Substitutions in a minibinder against a DUF192 domain-containing protein

The target was a DUF192 domain-containing protein from Candidatus Hadarchaeia.

Target sequence: MGPRFPGKWKLIDSTTGTVIARRVGLADGFGSRFRGLMLRKRFPRGEALFFDFKKPGRNSVHMFFVRFPIDLLYLDSSFRVVEVRSYLRPWQLHRSRVVSRYLVELPAGTVSRLGVGLGHKIRLEKRF

Starting minibinder: YEVTEEERRAAREYARGSVEEFKRLAAESSHEAALTHLAEKFFGELDDLPPPLLDVVAGDLQRRFDALLKELQAQ

All structures and changes in binding described here were computed predictions, and none was measured experimentally.

In trial 1, F42V made the modelled interaction far weaker. Binder Phe42, on helix 2, had rested against target Phe64, Phe65 and Trp91, whereas the valine variant could not be placed reliably. A short, branched side chain probably could not span this aromatic cluster.

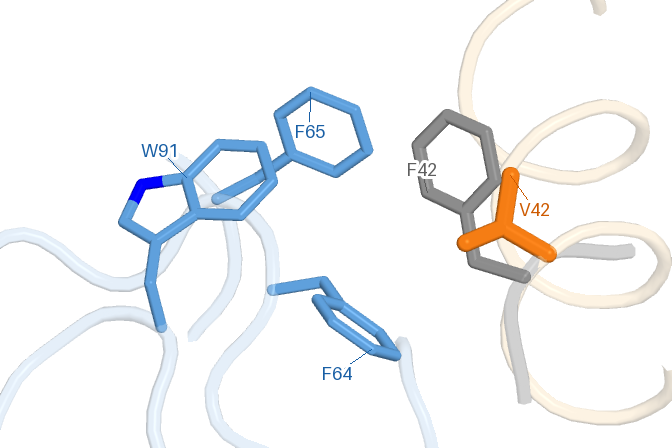
F42V laid onto the starting pose, with the old side chain gray, the new one orange, and target Phe64, Phe65 and Trp91 blue. Dashes in these pictures mark polar contacts in a single prediction; the text follows the consensus of the predictions, so the two can differ.

Trial 2, A39R, was computed to be unfavorable. Binder Ala39, also on helix 2, had nestled against target Met38 and Phe65. Arginine left the binding arrangement uncertain, perhaps because it brought length and charge into a close hydrophobic contact.

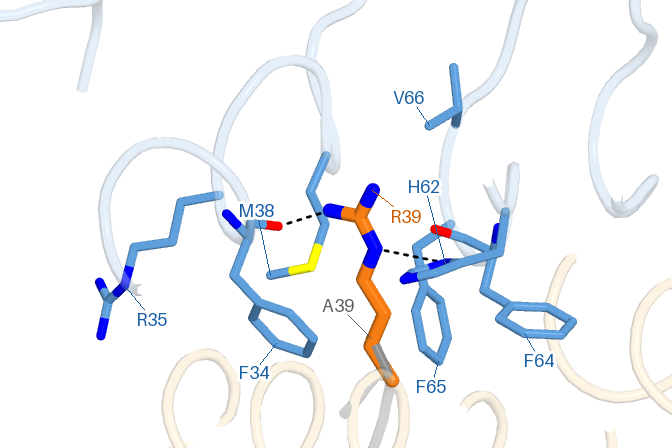
A39R with nearby target residues, including Phe34, Met38 and Phe65.

With A39Y in trial 3, the modelled interface deteriorated sharply. No dependable pose emerged to show what replaced the alanine's contacts. Since tyrosine and arginine differ in chemistry but share bulk, lack of room was the simplest explanation for both.

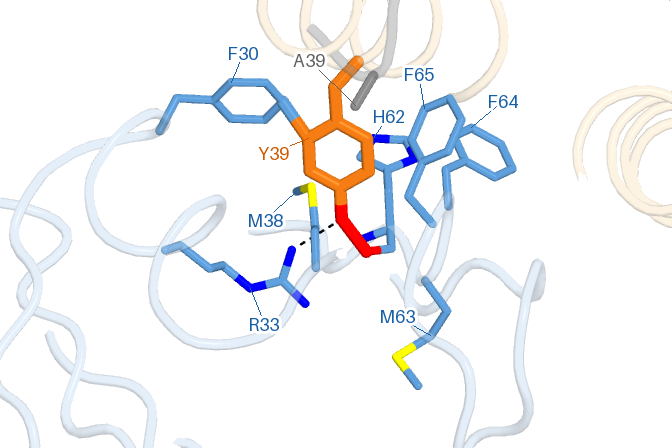
A39Y among target residues including Met38, Phe64 and Phe65.

Trial 4, Q62W, was predicted to be very damaging. Binder Gln62, on helix 3, had lain against target Trp91, and the variant had no convincing placement. The large indole ring may not have fitted the space that the flexible glutamine occupied.

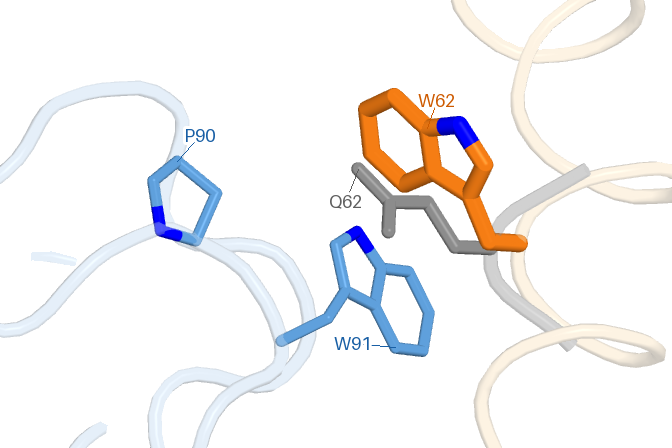
Q62W beside target Pro90 and Trp91.

In trial 5, L46D+L61M left the design far less likely to bind, by the model. Binder Leu46 on helix 2 had contacted target Phe64, and binder Leu61 on helix 3 had contacted target Trp91. A carboxylate near aromatic rings could be costly, but the new pose was unreliable and the two effects could not be separated.

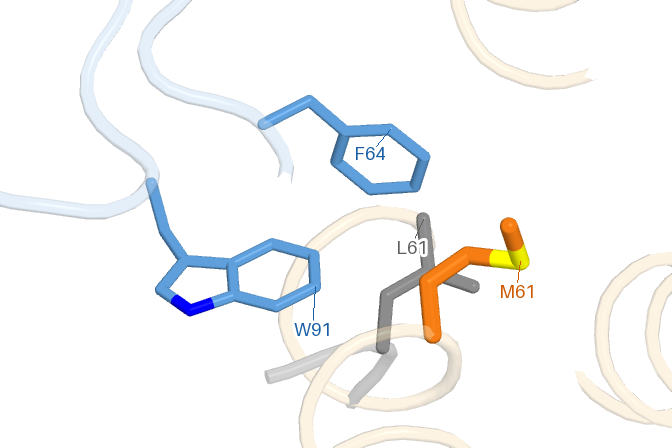
L61M, from L46D+L61M, with target Phe64 and Trp91.

Trial 6, D66E, was predicted to be tolerated, with essentially no change. Both acidic side chains at this helix 3 position only grazed target Trp91, so an extra methylene presumably mattered little. The starting sequence remained the working design.

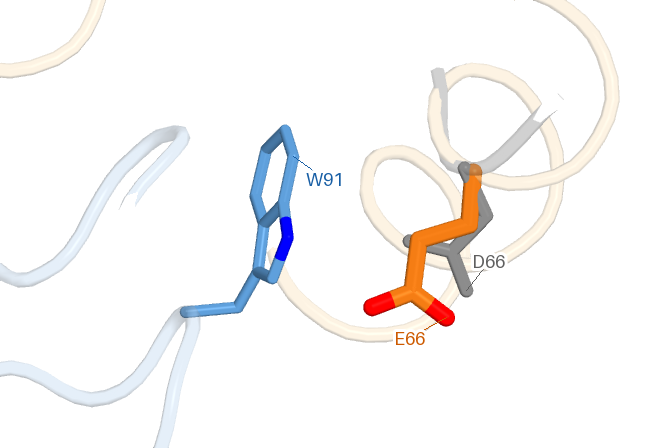
D66E near target Trp91.

F42I, in trial 7, greatly weakened the modelled interaction. Like valine, isoleucine gave no trustworthy pose in place of the ring's contacts with target Phe64, Phe65 and Trp91. Hydrophobicity alone seemed insufficient without the reach and flat face of phenylalanine.

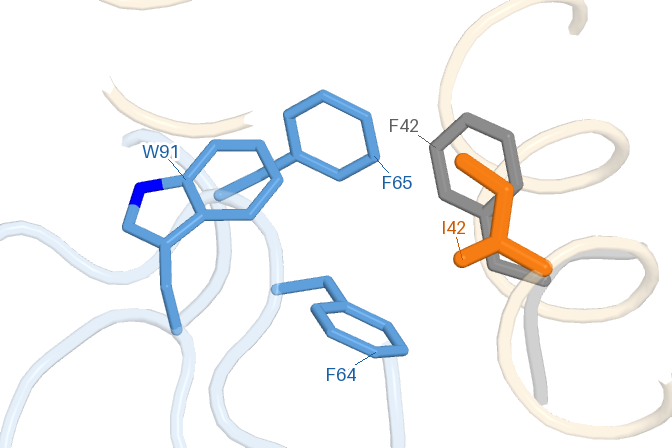
F42I with target Phe64, Phe65 and Trp91.

In trial 8, D47Q improved the modelled interface and entered the working design. Binder Asp47, on helix 2, had formed a hydrogen bond to target Ser60, plus a salt bridge and a backbone hydrogen bond with target Arg95. Glutamine made only a hydrogen bond to Arg95, so the contacts did not explain the gain.

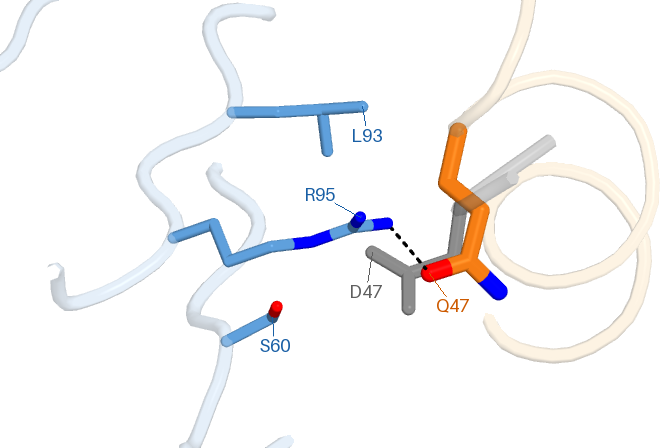
D47Q with target Ser60, Leu93 and Arg95.

Trial 9, Q62Y, was computed to be strongly unfavorable. Tyrosine lay against target Trp91 as glutamine had, leaving no obvious lost contact to blame. Together with Q62W, this suggested that large aromatic side chains suited binder position 62 poorly, despite the aromatic neighbor.

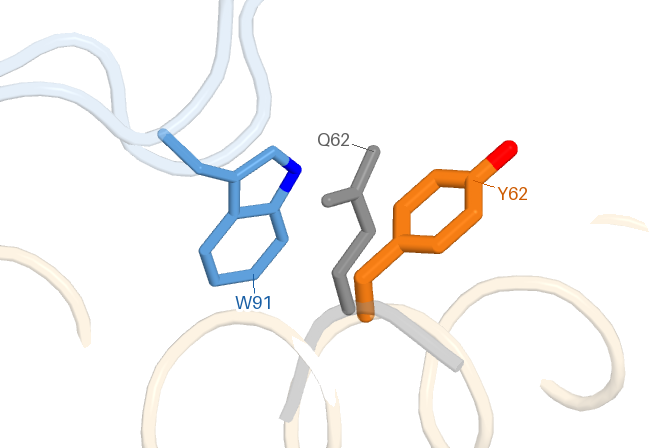
Q62Y beside target Trp91.

L61M alone, in trial 10, made the modelled interaction weaker. Methionine still touched target Trp91, though its flexible, unbranched chain may have fitted less snugly than leucine. The milder loss hinted that L46D had contributed in trial 5, although the working design had since changed.

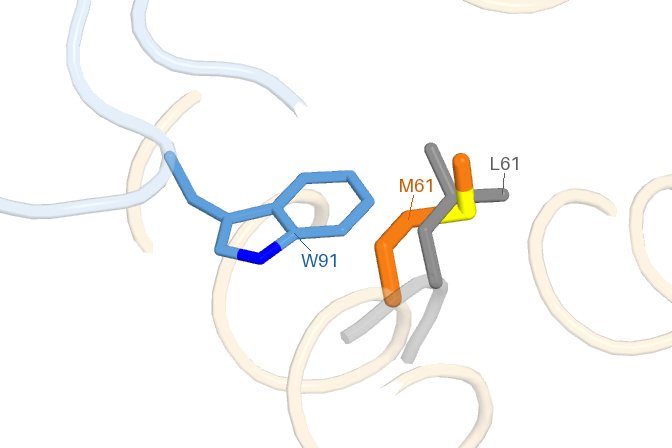
L61M beside target Trp91.

Trial 11, L46E, was predicted to be severely damaging. In the working design, binder Leu46 only brushed target Phe64 and Leu93, yet the glutamate variant had no reliable pose. Such light contacts hardly explained the loss; a charge here may have been poorly solvated or disturbed the binder's own packing.

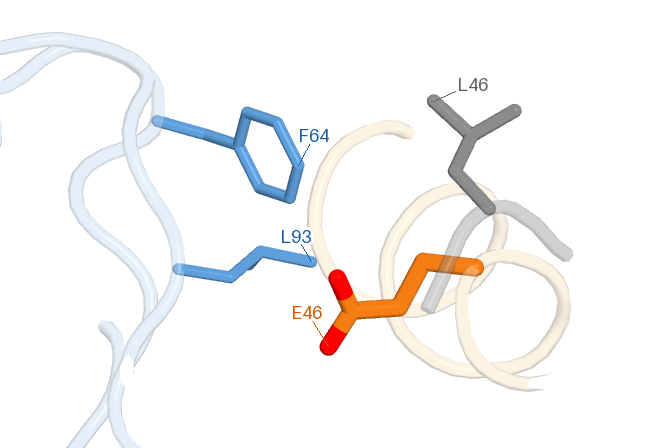
L46E laid onto the working design's pose, with target Phe64 and Leu93.

Trial 12 repeated F42V, now alongside D47Q, and the modelled interface again deteriorated greatly. Binder Phe42 had still bridged target Phe64, Phe65 and Trp91, and valine again left the placement uncertain. The substitution at position 47 evidently did not make the ring dispensable.

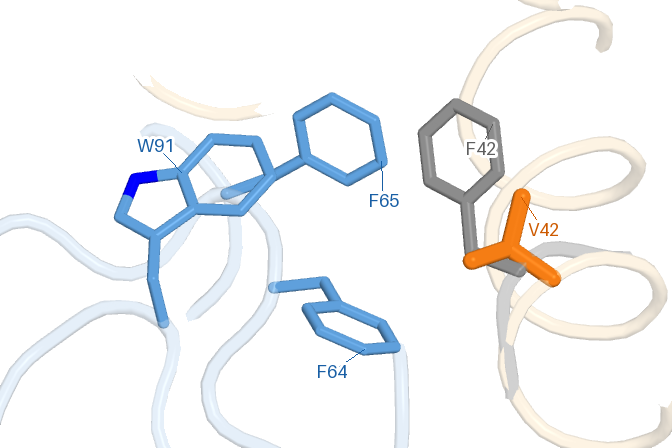
F42V in trial 12, with target Phe64, Phe65 and Trp91.

With F65I in trial 13, the design became much less likely to bind, by the model. The binder's Phe65, on helix 3, had met the target's own Phe65 and Trp91. Isoleucine yielded no credible arrangement, suggesting that this cluster needed a second aromatic partner as well.

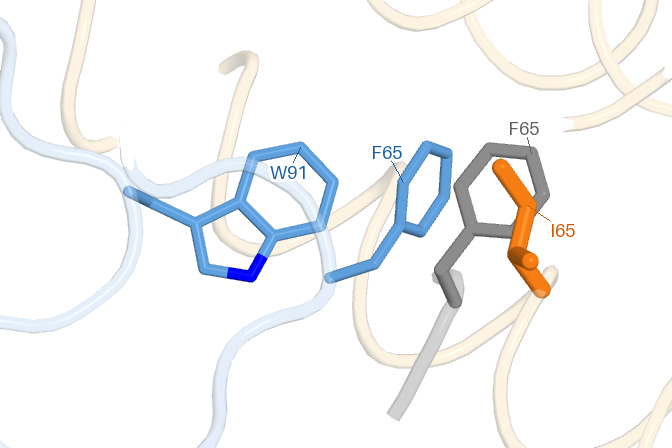
Binder substitution F65I with target Phe65 and Trp91.

Trial 14, Q73D, was predicted to be advantageous and was kept. Binder Gln73, near the end of helix 3, had made no consistent contact with the target. Aspartate lay against target Lys41 and formed a salt bridge with target Arg67, so charge complementarity with these basic loop residues was the likely benefit.

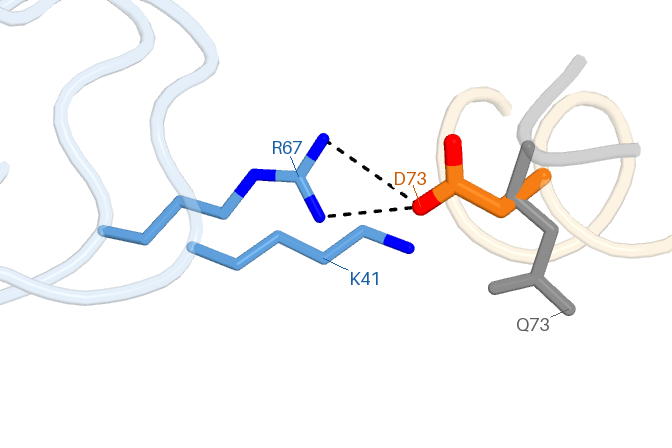
Q73D with target Lys41 and Arg67.

In trial 15, L35A strengthened the modelled interaction and was carried forward. Alanine at this helix 2 position retained the leucine's contacts with target Leu39 and Phe65. Elsewhere, binder Phe22 now reached target Phe65, and binder Ala58 reached target Trp91. Binder Glu32 lost its salt bridge with target Arg35, while binder Glu40 and Phe43 lost contact with target Phe34. The smaller side chain may have let the helices settle toward the aromatic cluster.

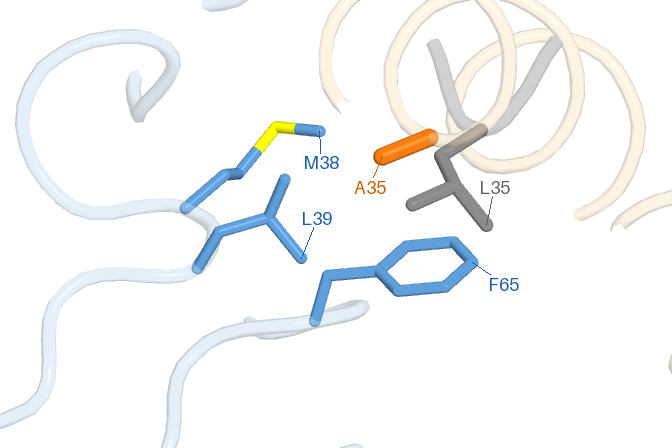
L35A with target Met38, Leu39 and Phe65.

Trial 16, F22V+L61E, was computed to be highly unfavorable. On binder helix 1, Val22 only skimmed target Phe65, where phenylalanine had made fuller contact. Binder Glu61 still touched target Trp91, but set a charge against the ring, and binder Leu69 lost contact with target Leu39. Either substitution, or both, could have been responsible.

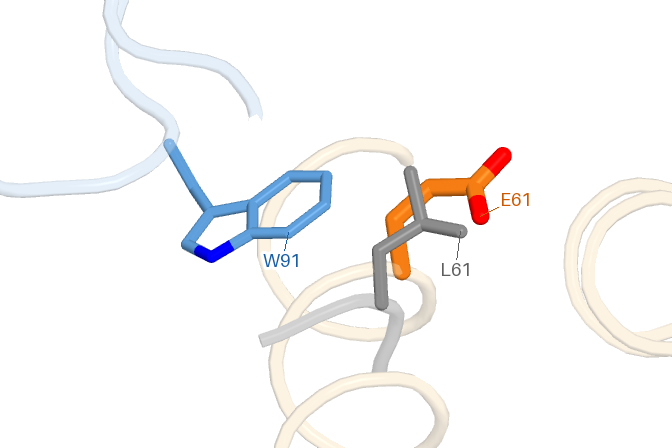
L61E, from F22V+L61E, beside target Trp91.

With E40M+L54F in trial 17, the modelled interface improved, and both substitutions were kept. On helix 2, binder Met40 reached target Phe34, where glutamate had lacked a steady partner. On helix 3, binder Phe54 preserved the leucine's contact with target Leu93 and added target Phe64 and Gln92. Binder Ala39 also gained contact with target Phe34, while binder Phe43 parted from target His62. Broader hydrophobic coverage plausibly helped, though neither substitution was tested alone.

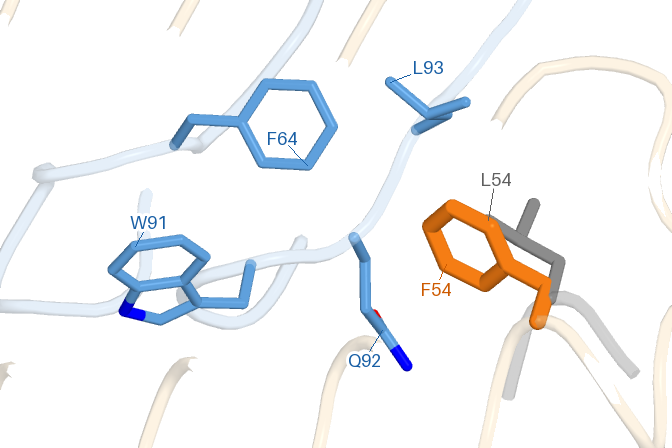
L54F, from E40M+L54F, with target Phe64, Trp91, Gln92 and Leu93.

The best design overall carried L35A+E40M+D47Q+L54F+Q73D. Its interface was modelled with confidence, and its predicted interaction was far stronger than that of the starting design.

Final sequence: YEVTEEERRAAREYARGSVEEFKRLAAESSHEAAATHLAMKFFGELQDLPPPLFDVVAGDLQRRFDALLKELDAQ

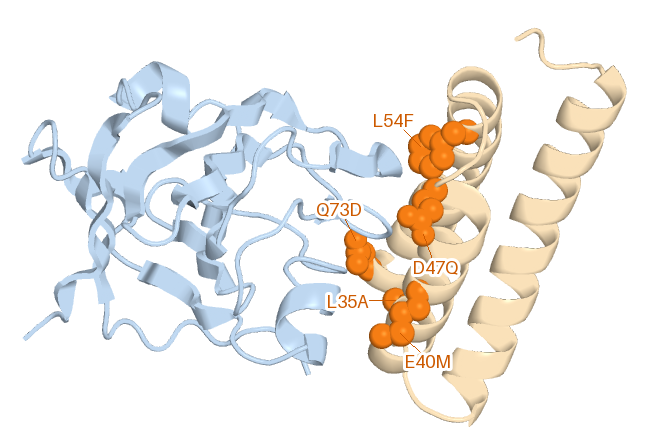
The final complex, with the target pale blue, the binder pale orange and side chains differing from the start as orange spheres.

Taken together, the predictions favored a binder built around target Phe64, Phe65 and Trp91. Phenylalanines at binder positions 42 and 65 appeared to carry this contact, joined by Phe22 and Leu38, with leucine preferred at 61 and glutamine at 62 beside target Trp91. Small side chains suited binder positions 35 and 39. Around that center, the predictions favored aspartate at 73 facing target Lys41 and Arg67, glutamine over aspartate at 47, and the combination of methionine at 40 and phenylalanine at 54, reaching target Phe34 and Leu93 respectively. They argued against branched aliphatic replacements at 42 or 65, bulk at 39, large aromatic rings at 62, and acidic residues at 46 and possibly 61.